The target is the RNase H type-2 domain of ribonuclease HIII from Bacillus velezensis.

Target sequence: MSVIGSDEVGTGDYFGPITVACAYADKTKLSLMKELGVKDSKDLKDPQIIEIAKLLIKTIPYSLLVLKNEKYNQMQEKGMSQGKMKALLHNQAISNLLRKMNGVKPEAILIDQFAEPGIYFKHLSGRDIVKEKTFFSTKAESIHLSVAAASIIARYSFLIEMDKLSREAGMTIPKGAGPHVDEAAAKLIINKGEGALRTFTKLHFANTQKAKRLVER

Starting minibinder sequence: EGKQPYDKDVLPDKDVKKLLRALIRVMKRDKKGFSKDSRKITNKLIKQAEDLLKKVGLDNAKIVDLFFDIFDKFMKEVDKNQ

Predicted structure:
């Protein structure tokens, strides 16, 4: 079965972007993908993700979108939910990949489910929507290897963007949204000013106010 | 559109070797179900990939191109054998 799989990374991280990838795999590529190490991304560590993604982007068609912090914050400030942002990114990435494939049609499109399908399509009202043969599952990576490939590519892109942010900040920028992230954000404010948060973080997260309180201490 | 942010990256030796070794393993495994003629062609492709392994580091971009030539020829044999 030939499938476009789609997934996103970074929605729960205070620092860094949202990345969305989709990848096309038919049965001719499945053996090679398995041999390269493609599997459920939850079973892969960061060095493995980087290694596999580099090989994978040479072997299958894919599309990738990166929603960086400044644009994310602009969209959020205009009232756009993360759910809508994700729907727009998935739809656009899939559209880009279909166009790149120049008339090659997948038998299915499988999206790693982040919302009820009705809500996903509602978010896309008034847009050119890819919905023919489109399916959703929370177990999408276990259903088809193209979703595992998309997850790996999206996570690879996220790691690269986090490394860029770390170099720009002159400090390690952590994943997640826990207390250690608050500490890192406070350090960033001291070193680069409060305005830096706009390009490094998702401002509306509670971490922003927690970090400001730490700086006032 | 048809260009993605990582498409021009040249793979280091380690990764090129992994691609070639993965293809060799797949070809060796799948040829067992092939006709005699397809096995003969696939054995030739295996030898070509093994020769490329010895050349990794000289021009990795060209080696990756040749990898895909071998892969495409192998897929034609897969199609003949269902």
């Amino acid at each position: 079965m030939s499938v476009i799989g789609s997934d996103e990374v970074g929605t729960g991280d205070y620092f860094g972007p949202i990345t969305v990838a989709c990848a096309y795999a038919d049965k001719t590529k499945l053996s090679l993908m398995k041999e390269l190490g493609v599997k459920d991304s939850k079973d892969l560590k960061d060095p493995q993700i980087i290694e596999i993604a580099k090989l994978l982007i040479k072997t299958i068609p894919y599309s990738l979108l990166v929603l960086k912090n400044e644009k994310y914050n602009q969209m959020q400030e205009k009232g756009m939910s993360q759910g809508k942002m994700k729907a727009l990114l998935h739809n656009q990435a899939i559209s880009n990949l279909l166009r790149k494939m120049n008339g090659v049609k997948p038998e299915a499109i499988l999206i790693d489910q982040f919302a009820e399908p009705g809500i996903y399509f509602k978010h896309l009202s008034g847009r050119d929507i890819v919905k023919e043969k489109t399916f959703f599952s929370t177990k999408a990576e276990s259903i088809h290897l193209s979703v595992a490939a998309a997850s790996i590519i999206a996570r690879y892109s996220f790691l690269i963007e986090m490394d860029k942010l770390s170099r720009e900040a002159g400090m390690t920028i952590p994943k997640g949204a826990g207390p250690h992230v608050d500490e890192a954000a406070a350090k960033l404010i001291i070193n680069k000013g409060e305005g830096a948060l706009r390009t490094f973080t998702k401002l509306h997260f509670a971490n922003t106010q927690k970090a400001k309180r730490l700086v006032e201490r | 559109e048809g260009k993605q942010p990582y498409d021009k990256d040249v793979l280091p030796d380690k990764d090129v070797k992994k691609l070639l070794r993965a293809l060799i393993r797949v070809m060796k495994r799948d040829k067992k179900g092939f006709s005699k003629d397809s096995r003969k062609i696939t054995n030739k492709l295996i030898k070509q990939a093994e020769d490329l392994l010895k050349k990794v580091g000289l021009d990795n971009a060209k080696i990756v191109d040749l990898f895909f030539d071998i892969f495409d020829k192998f897929m034609k044999e897969v199609d003949k054998n269902q």

All structures and effects on binding described here are computed predictions, and none has been measured in a laboratory.

The first design applies L23->M/V26->H/R29->E to the starting binder, which is the initial reference. In binder helix 1, L23 grazes target L32, V26 rests on target S31 and E35, and R29 hydrogen-bonds to that serine and pairs with that glutamate. If these edits are applied, binding is predicted to go down. The binder cannot be placed reliably, but a glutamate at position 29 would plausibly repel target E35.

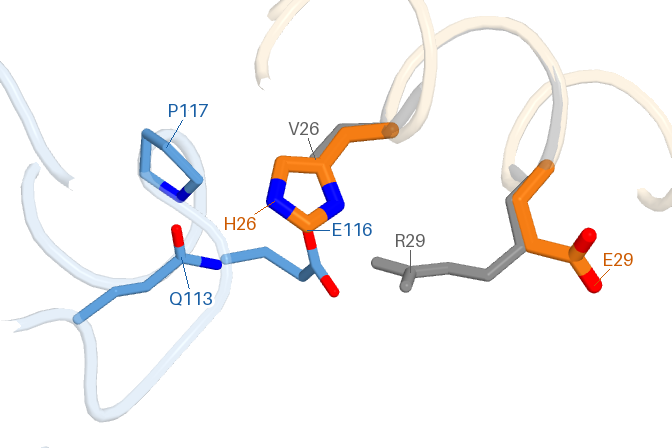
V26->H/R29->E near target Q113, E116 and P117, with the old binder overlaid on the new pose, old side chains gray, new ones orange and target residues blue. Only one of the repeated predictions is pictured each time, with dashes for its possible hydrogen bonds; a bond that most other predictions lack is treated as absent in the text.

In Q4->M/L19->A/V26->H, the valine is replaced together with Q4, which touches target S63 and hydrogen-bonds to the target L64 backbone, and L19, which lies against target L36 and L55. Placed in the reference, these edits seem unfavorable to predicted binding. The new pose is uncertain, though alanine may be too small to cover the target leucines.

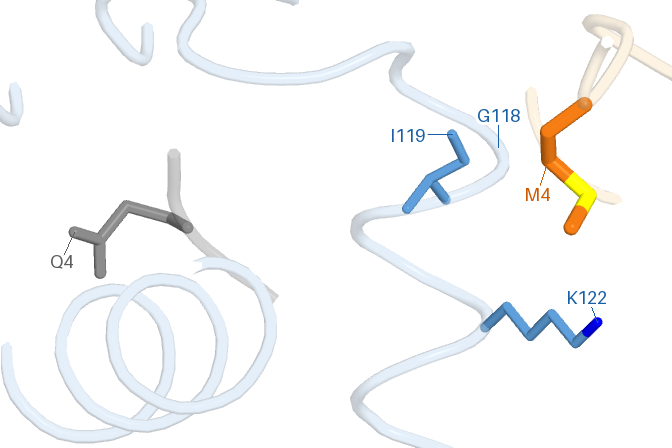
Q4->M near target G118, I119 and K122, with the old binder overlaid on the new pose.

D7->T/D9->Q/D15->I removes three binder aspartates. The backbones of D7 and D9 hydrogen-bond to target K58, D7 also bonds to target Y62, and D15 touches target L55. As far as modelled binding goes, the combination is detrimental. No dependable pose emerges, but losing negative charge beside a lysine-rich target helix may contribute.

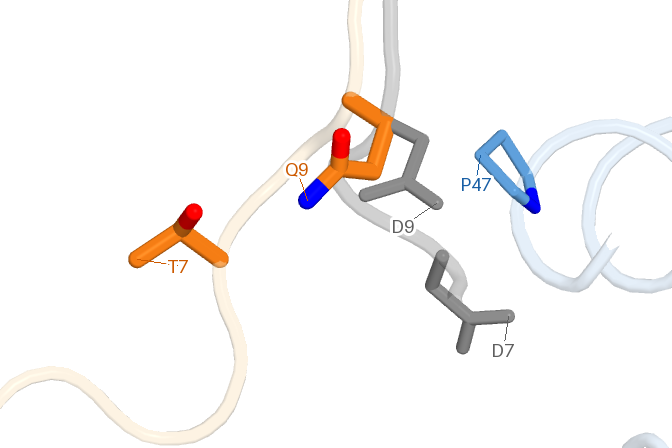
D7->T/D9->Q near target P47, with the old binder overlaid on the new pose.

Q4->N/K18->R/F71->L alters Q4, beside target S63 and L64; K18, which pairs with target E51 and touches target L55; and F71, in helix 3 against target K29 and L32. The predicted consequence is roughly preserved binding, and the reference stays. Each edit keeps its residue's general character, but the pose is too uncertain to explain the result.

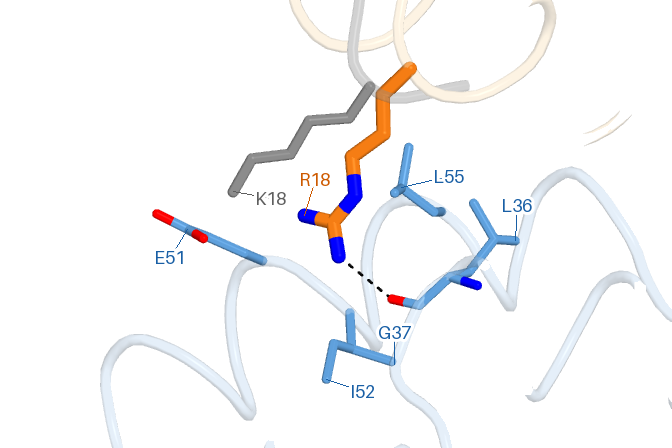
K18->R with target L36, E51, I52 and L55.

D9->M changes a binder loop residue whose only contact is a hydrogen bond from its backbone to target K58. For this variant, the predicted strength of binding grows, and it becomes the reference. M9 keeps that bond and lies across target K54, I57 and K58, while binder D15 gains a salt bridge to target K54. A flexible nonpolar side chain probably suits the isoleucine and the hydrocarbon stems of the lysines better than a short acid does.

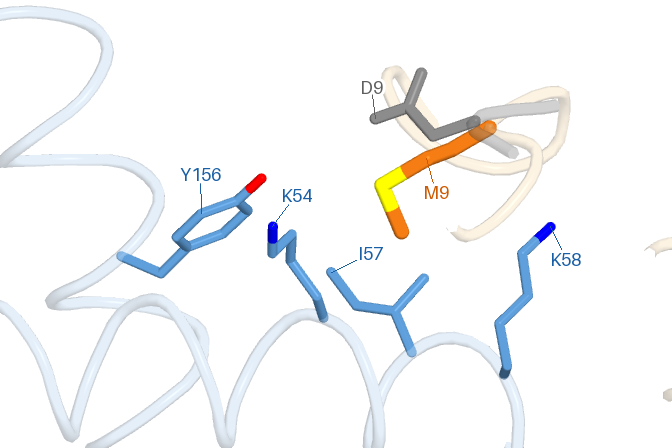
D9->M with target K54, I57, K58 and Y156.

M9->D/K18->R/M75->E replaces that methionine, the lysine paired with target E51, and M75, which rests on target T28. In this variant, the modelled interaction is weakened. D9 retains only its backbone bond. R18 keeps the salt bridge and reaches the target L36 backbone, while E75 bonds to target T28 and K29 but sits near the like charge of target D26. Lost packing at position 9 is a likely cause, perhaps compounded by that repulsion.

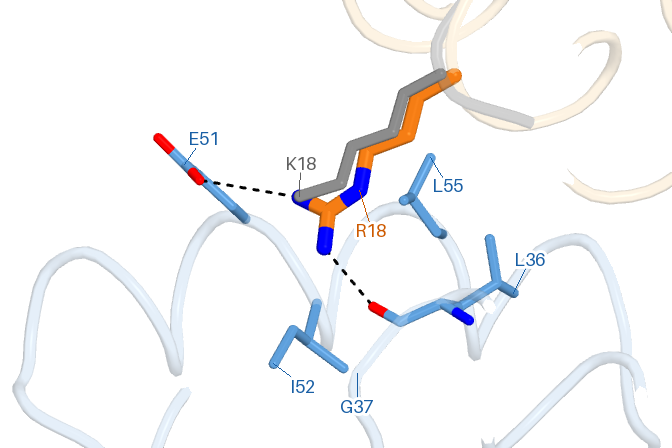
K18->R with target L36, G37, E51 and L55.

F71->L alone exchanges the binder ring lying on target K29 and L32 for a smaller side chain. If this edit is applied, binding is expected to go down. L71 touches the same residues, but binder F67 loses target L32, M9 no longer leans on target K58, and D15 loses its bridge to target K54. In this background, the smaller residue may change how the binder is seated.

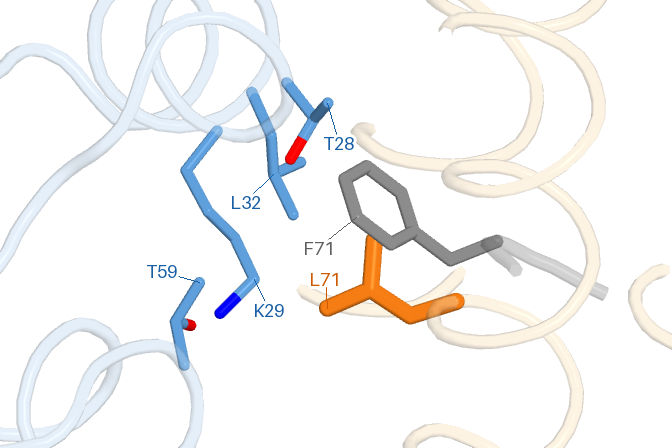
F71->L with target T28, K29, L32 and T59.

F67->Y/F71->L/M75->S combines the same edit with changes to its helix 3 neighbors, F67 on target L32 and M75 on target T28. This set seems highly favorable to predicted binding and joins M9 in the reference. Y67 hydrogen-bonds to target T59, and S75 to target T28 and K29, while L71 keeps the partners of F71. Binder D30 also gains a bond to target S31. The new hydroxyls probably suit the polar rim around target L32. Since L71 alone fares worse, the gain presumably depends on Y67, S75 or both.

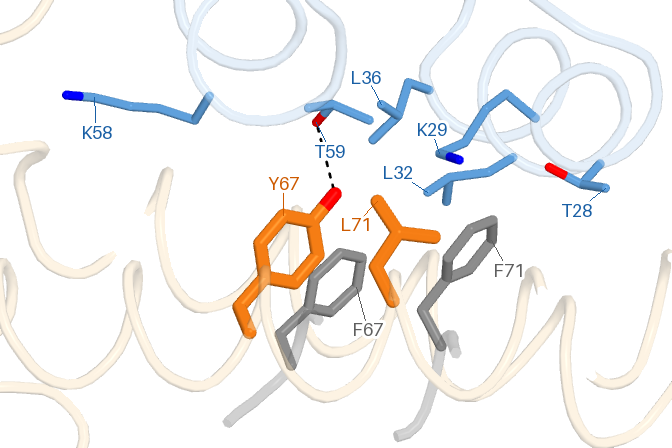
F67->Y/F71->L with target K29, L32, K58 and T59.

P5->F/L11->V/Q82->Y edits the binder's loops, where P5 now has no steady partner, L11 lies on target K54 and K58, and Q82 touches target K27. For predicted binding, the combination is strongly detrimental. F5 reaches target L65 and N96, V11 keeps only target K58, and the Y82 backbone bonds to target K27. Binder Q4 trades its bond to target L64 for one to target V66, and binder Y6 leaves target I57 and Y156, suggesting that the N-terminal loop is pulled out of position.

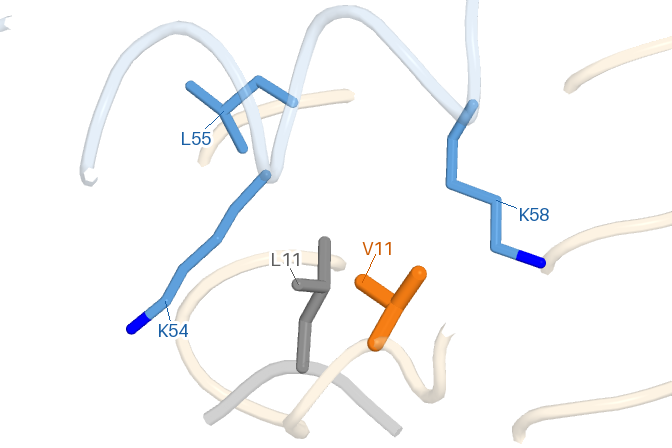
L11->V with target K54, L55 and K58.

L23->W enlarges a binder helix 1 residue that sits against target L32. The computed consequence is weakened binding. W23 still meets that leucine, and some contacts appear elsewhere, but binder A22 loses target L36, and both L11 and D15 lose contacts with target K54. The bulky indole probably nudges helix 1 out of its fit.

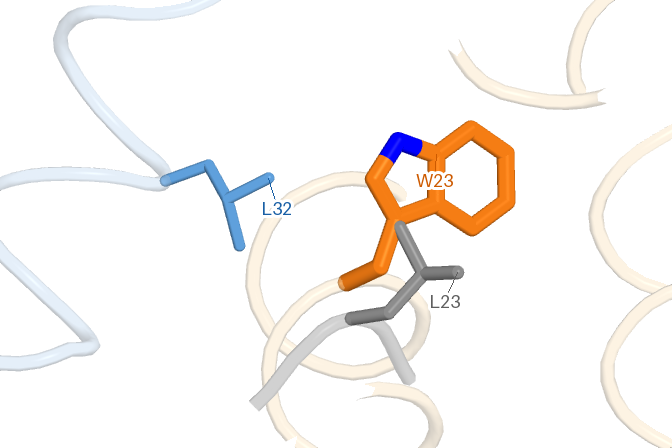
L23->W with target L32.

A22->H/V64->W/L71->W puts rings in place of A22, on target E35 and L36; V64, on target K58; and L71, on target K29 and L32. For this variant, the predicted strength of binding shrinks sharply. Crowding between the helices of the two proteins is plausible, but without a reliable pose no single edit can be blamed.

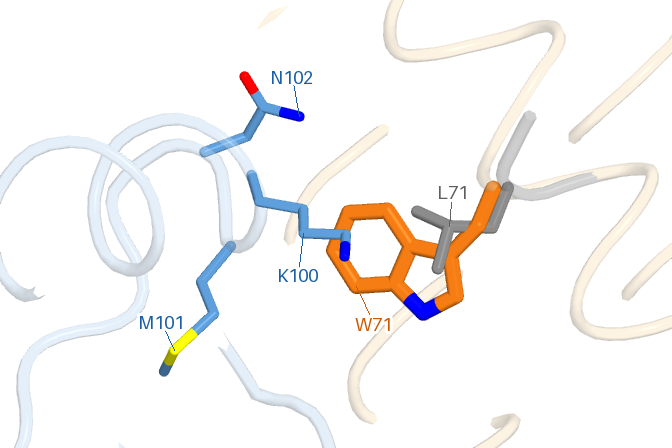
L71->W near target K100, M101 and N102, with the old binder overlaid on the new pose.

K14->R/K18->R/F68->R replaces K14, which has no steady partner, K18, paired with target E51, and F68, now only brushing target K58 and T59. In this variant, the modelled interaction is strengthened, and all three edits enter the reference. R14 and R18 both form salt bridges with target E51. R18 also lies on target L55 and bonds to the target L36 backbone, while R68 rests on target K58 and bonds to its backbone. Arginine's reach and hydrogen-bond donors likely help, although no edit is isolated.

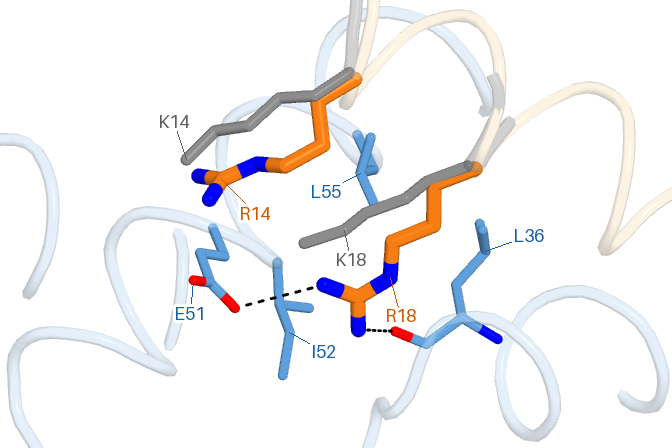
K14->R/K18->R with target L36, E51, I52 and L55.

E1->Q/Q4->D/S75->Q changes E1, paired with target R99; Q4, lying along target Y62, S63 and L64; and S75, bonded to target T28 and K29. If these edits are applied, binding is predicted to fall. Q1 touches target L89 instead, D4 bonds to target Y62 but not to the L64 backbone, and Q75 keeps only target T28. Each position gives up a polar interaction, which new contacts elsewhere apparently do not repay.

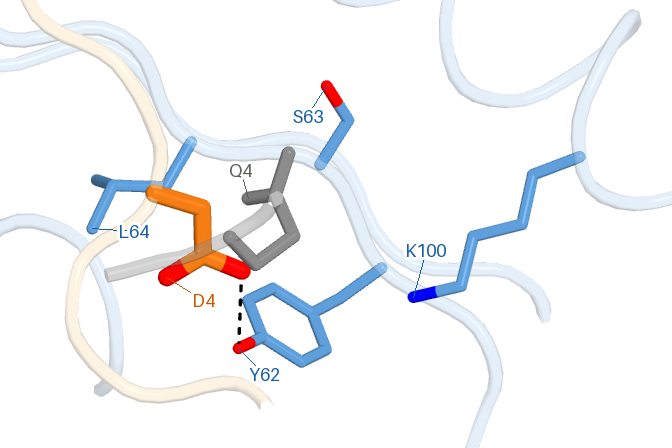
Q4->D with target Y62, S63, L64 and K100.

D15->M/L23->M/R25->Y edits binder helix 1, where D15 pairs with target K54 and touches target L55, L23 meets target L32, and R25 pairs with target E35. Placed in the reference, the set seems very unfavorable to modelled binding. The new contacts cannot be assigned with confidence, but neither M15 nor Y25 can form the salt bridges that probably help position this helix.

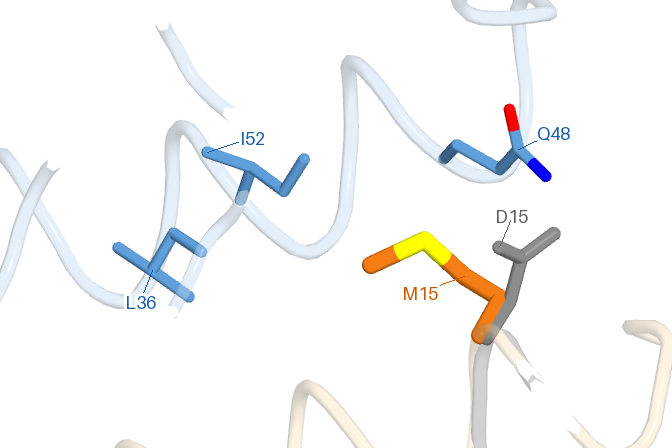
D15->M near target L36, Q48 and I52, with the old binder overlaid on the new pose.

L19->F introduces a ring where the binder leucine meets target L36 and L55. As far as predicted binding goes, the edit is detrimental. F19 touches only target L55, binder D15 loses that leucine, and R14 loses its bridge to target E51 and approaches the like charge of target K54. The rigid ring seems to fit this patch less well than leucine.

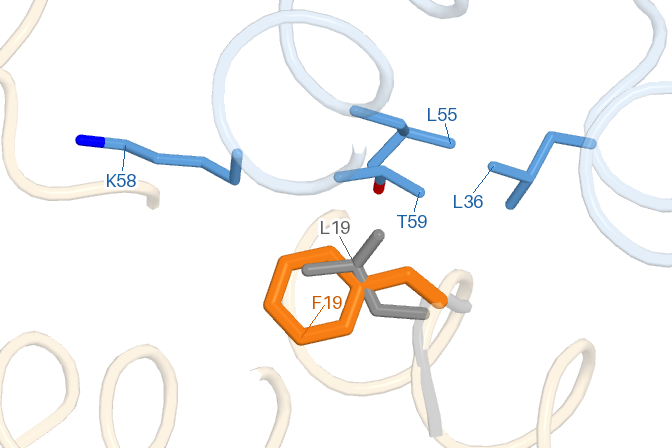
L19->F with target L36, L55, K58 and T59.

L11->D/A22->H/D79->H replaces L11, on target K54 and K58; A22, on target E35 and L36; and D79, which scarcely reaches target T28. The expected consequence is roughly preserved binding, and the reference stays. H22 keeps the alanine's partners and adds a hydrogen bond to target E35, D11 has no steady contact, and H79 remains peripheral. Binder Q4 loses its hold on the target strand, while Y6 and M9 gain target I160, so gains and losses may cancel.

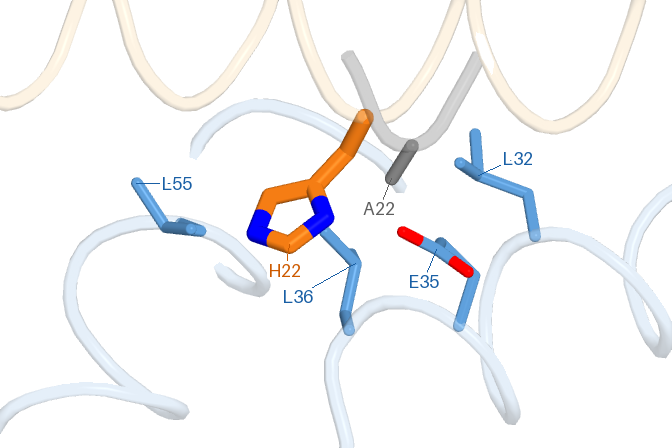
A22->H with target L32, E35, L36 and L55.

The best design overall carries D9->M/K14->R/K18->R/F67->Y/F68->R/F71->L/M75->S. Its interface is modelled with confidence, and its predicted binding is far better than that of the starting binder.

Final sequence: EGKQPYDKMVLPDRDVKRLLRALIRVMKRDKKGFSKDSRKITNKLIKQAEDLLKKVGLDNAKIVDLYRDILDKFSKEVDKNQ

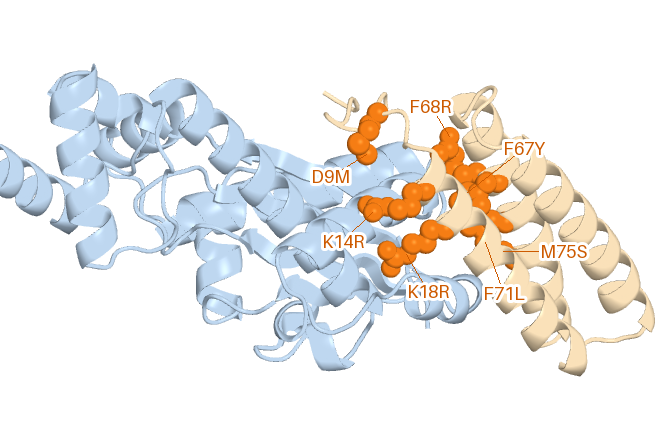
The final complex, with the target pale blue, the binder pale orange and side chains that differ from the start shown as orange spheres.

The predictions favor a binder that covers target L32, L36 and L55 with medium-sized aliphatic side chains and surrounds them with matched polar groups. In helix 1, leucine is preferred to phenylalanine at position 19 and to tryptophan at 23. Around these, the best design sets arginines 14 and 18 against target E51, aspartate 15 against target K54, and arginines 25 and 29 against target E35. In the N-terminal loop, methionine at 9 gives the clearest single gain, while Q4, Y6 and D7 hold the region around target Y62, L64 and Y156. Helix 3 does best with hydroxyls at 67 and 75 and arginine at 68, each supported only as part of a combination.

The predictions argue against large aromatic residues at binder positions 19 and 23, against leucine at 71 without the accompanying helix 3 edits, and against combinations that remove helix 1 salt bridges or draw Y6 away from target I57 and Y156.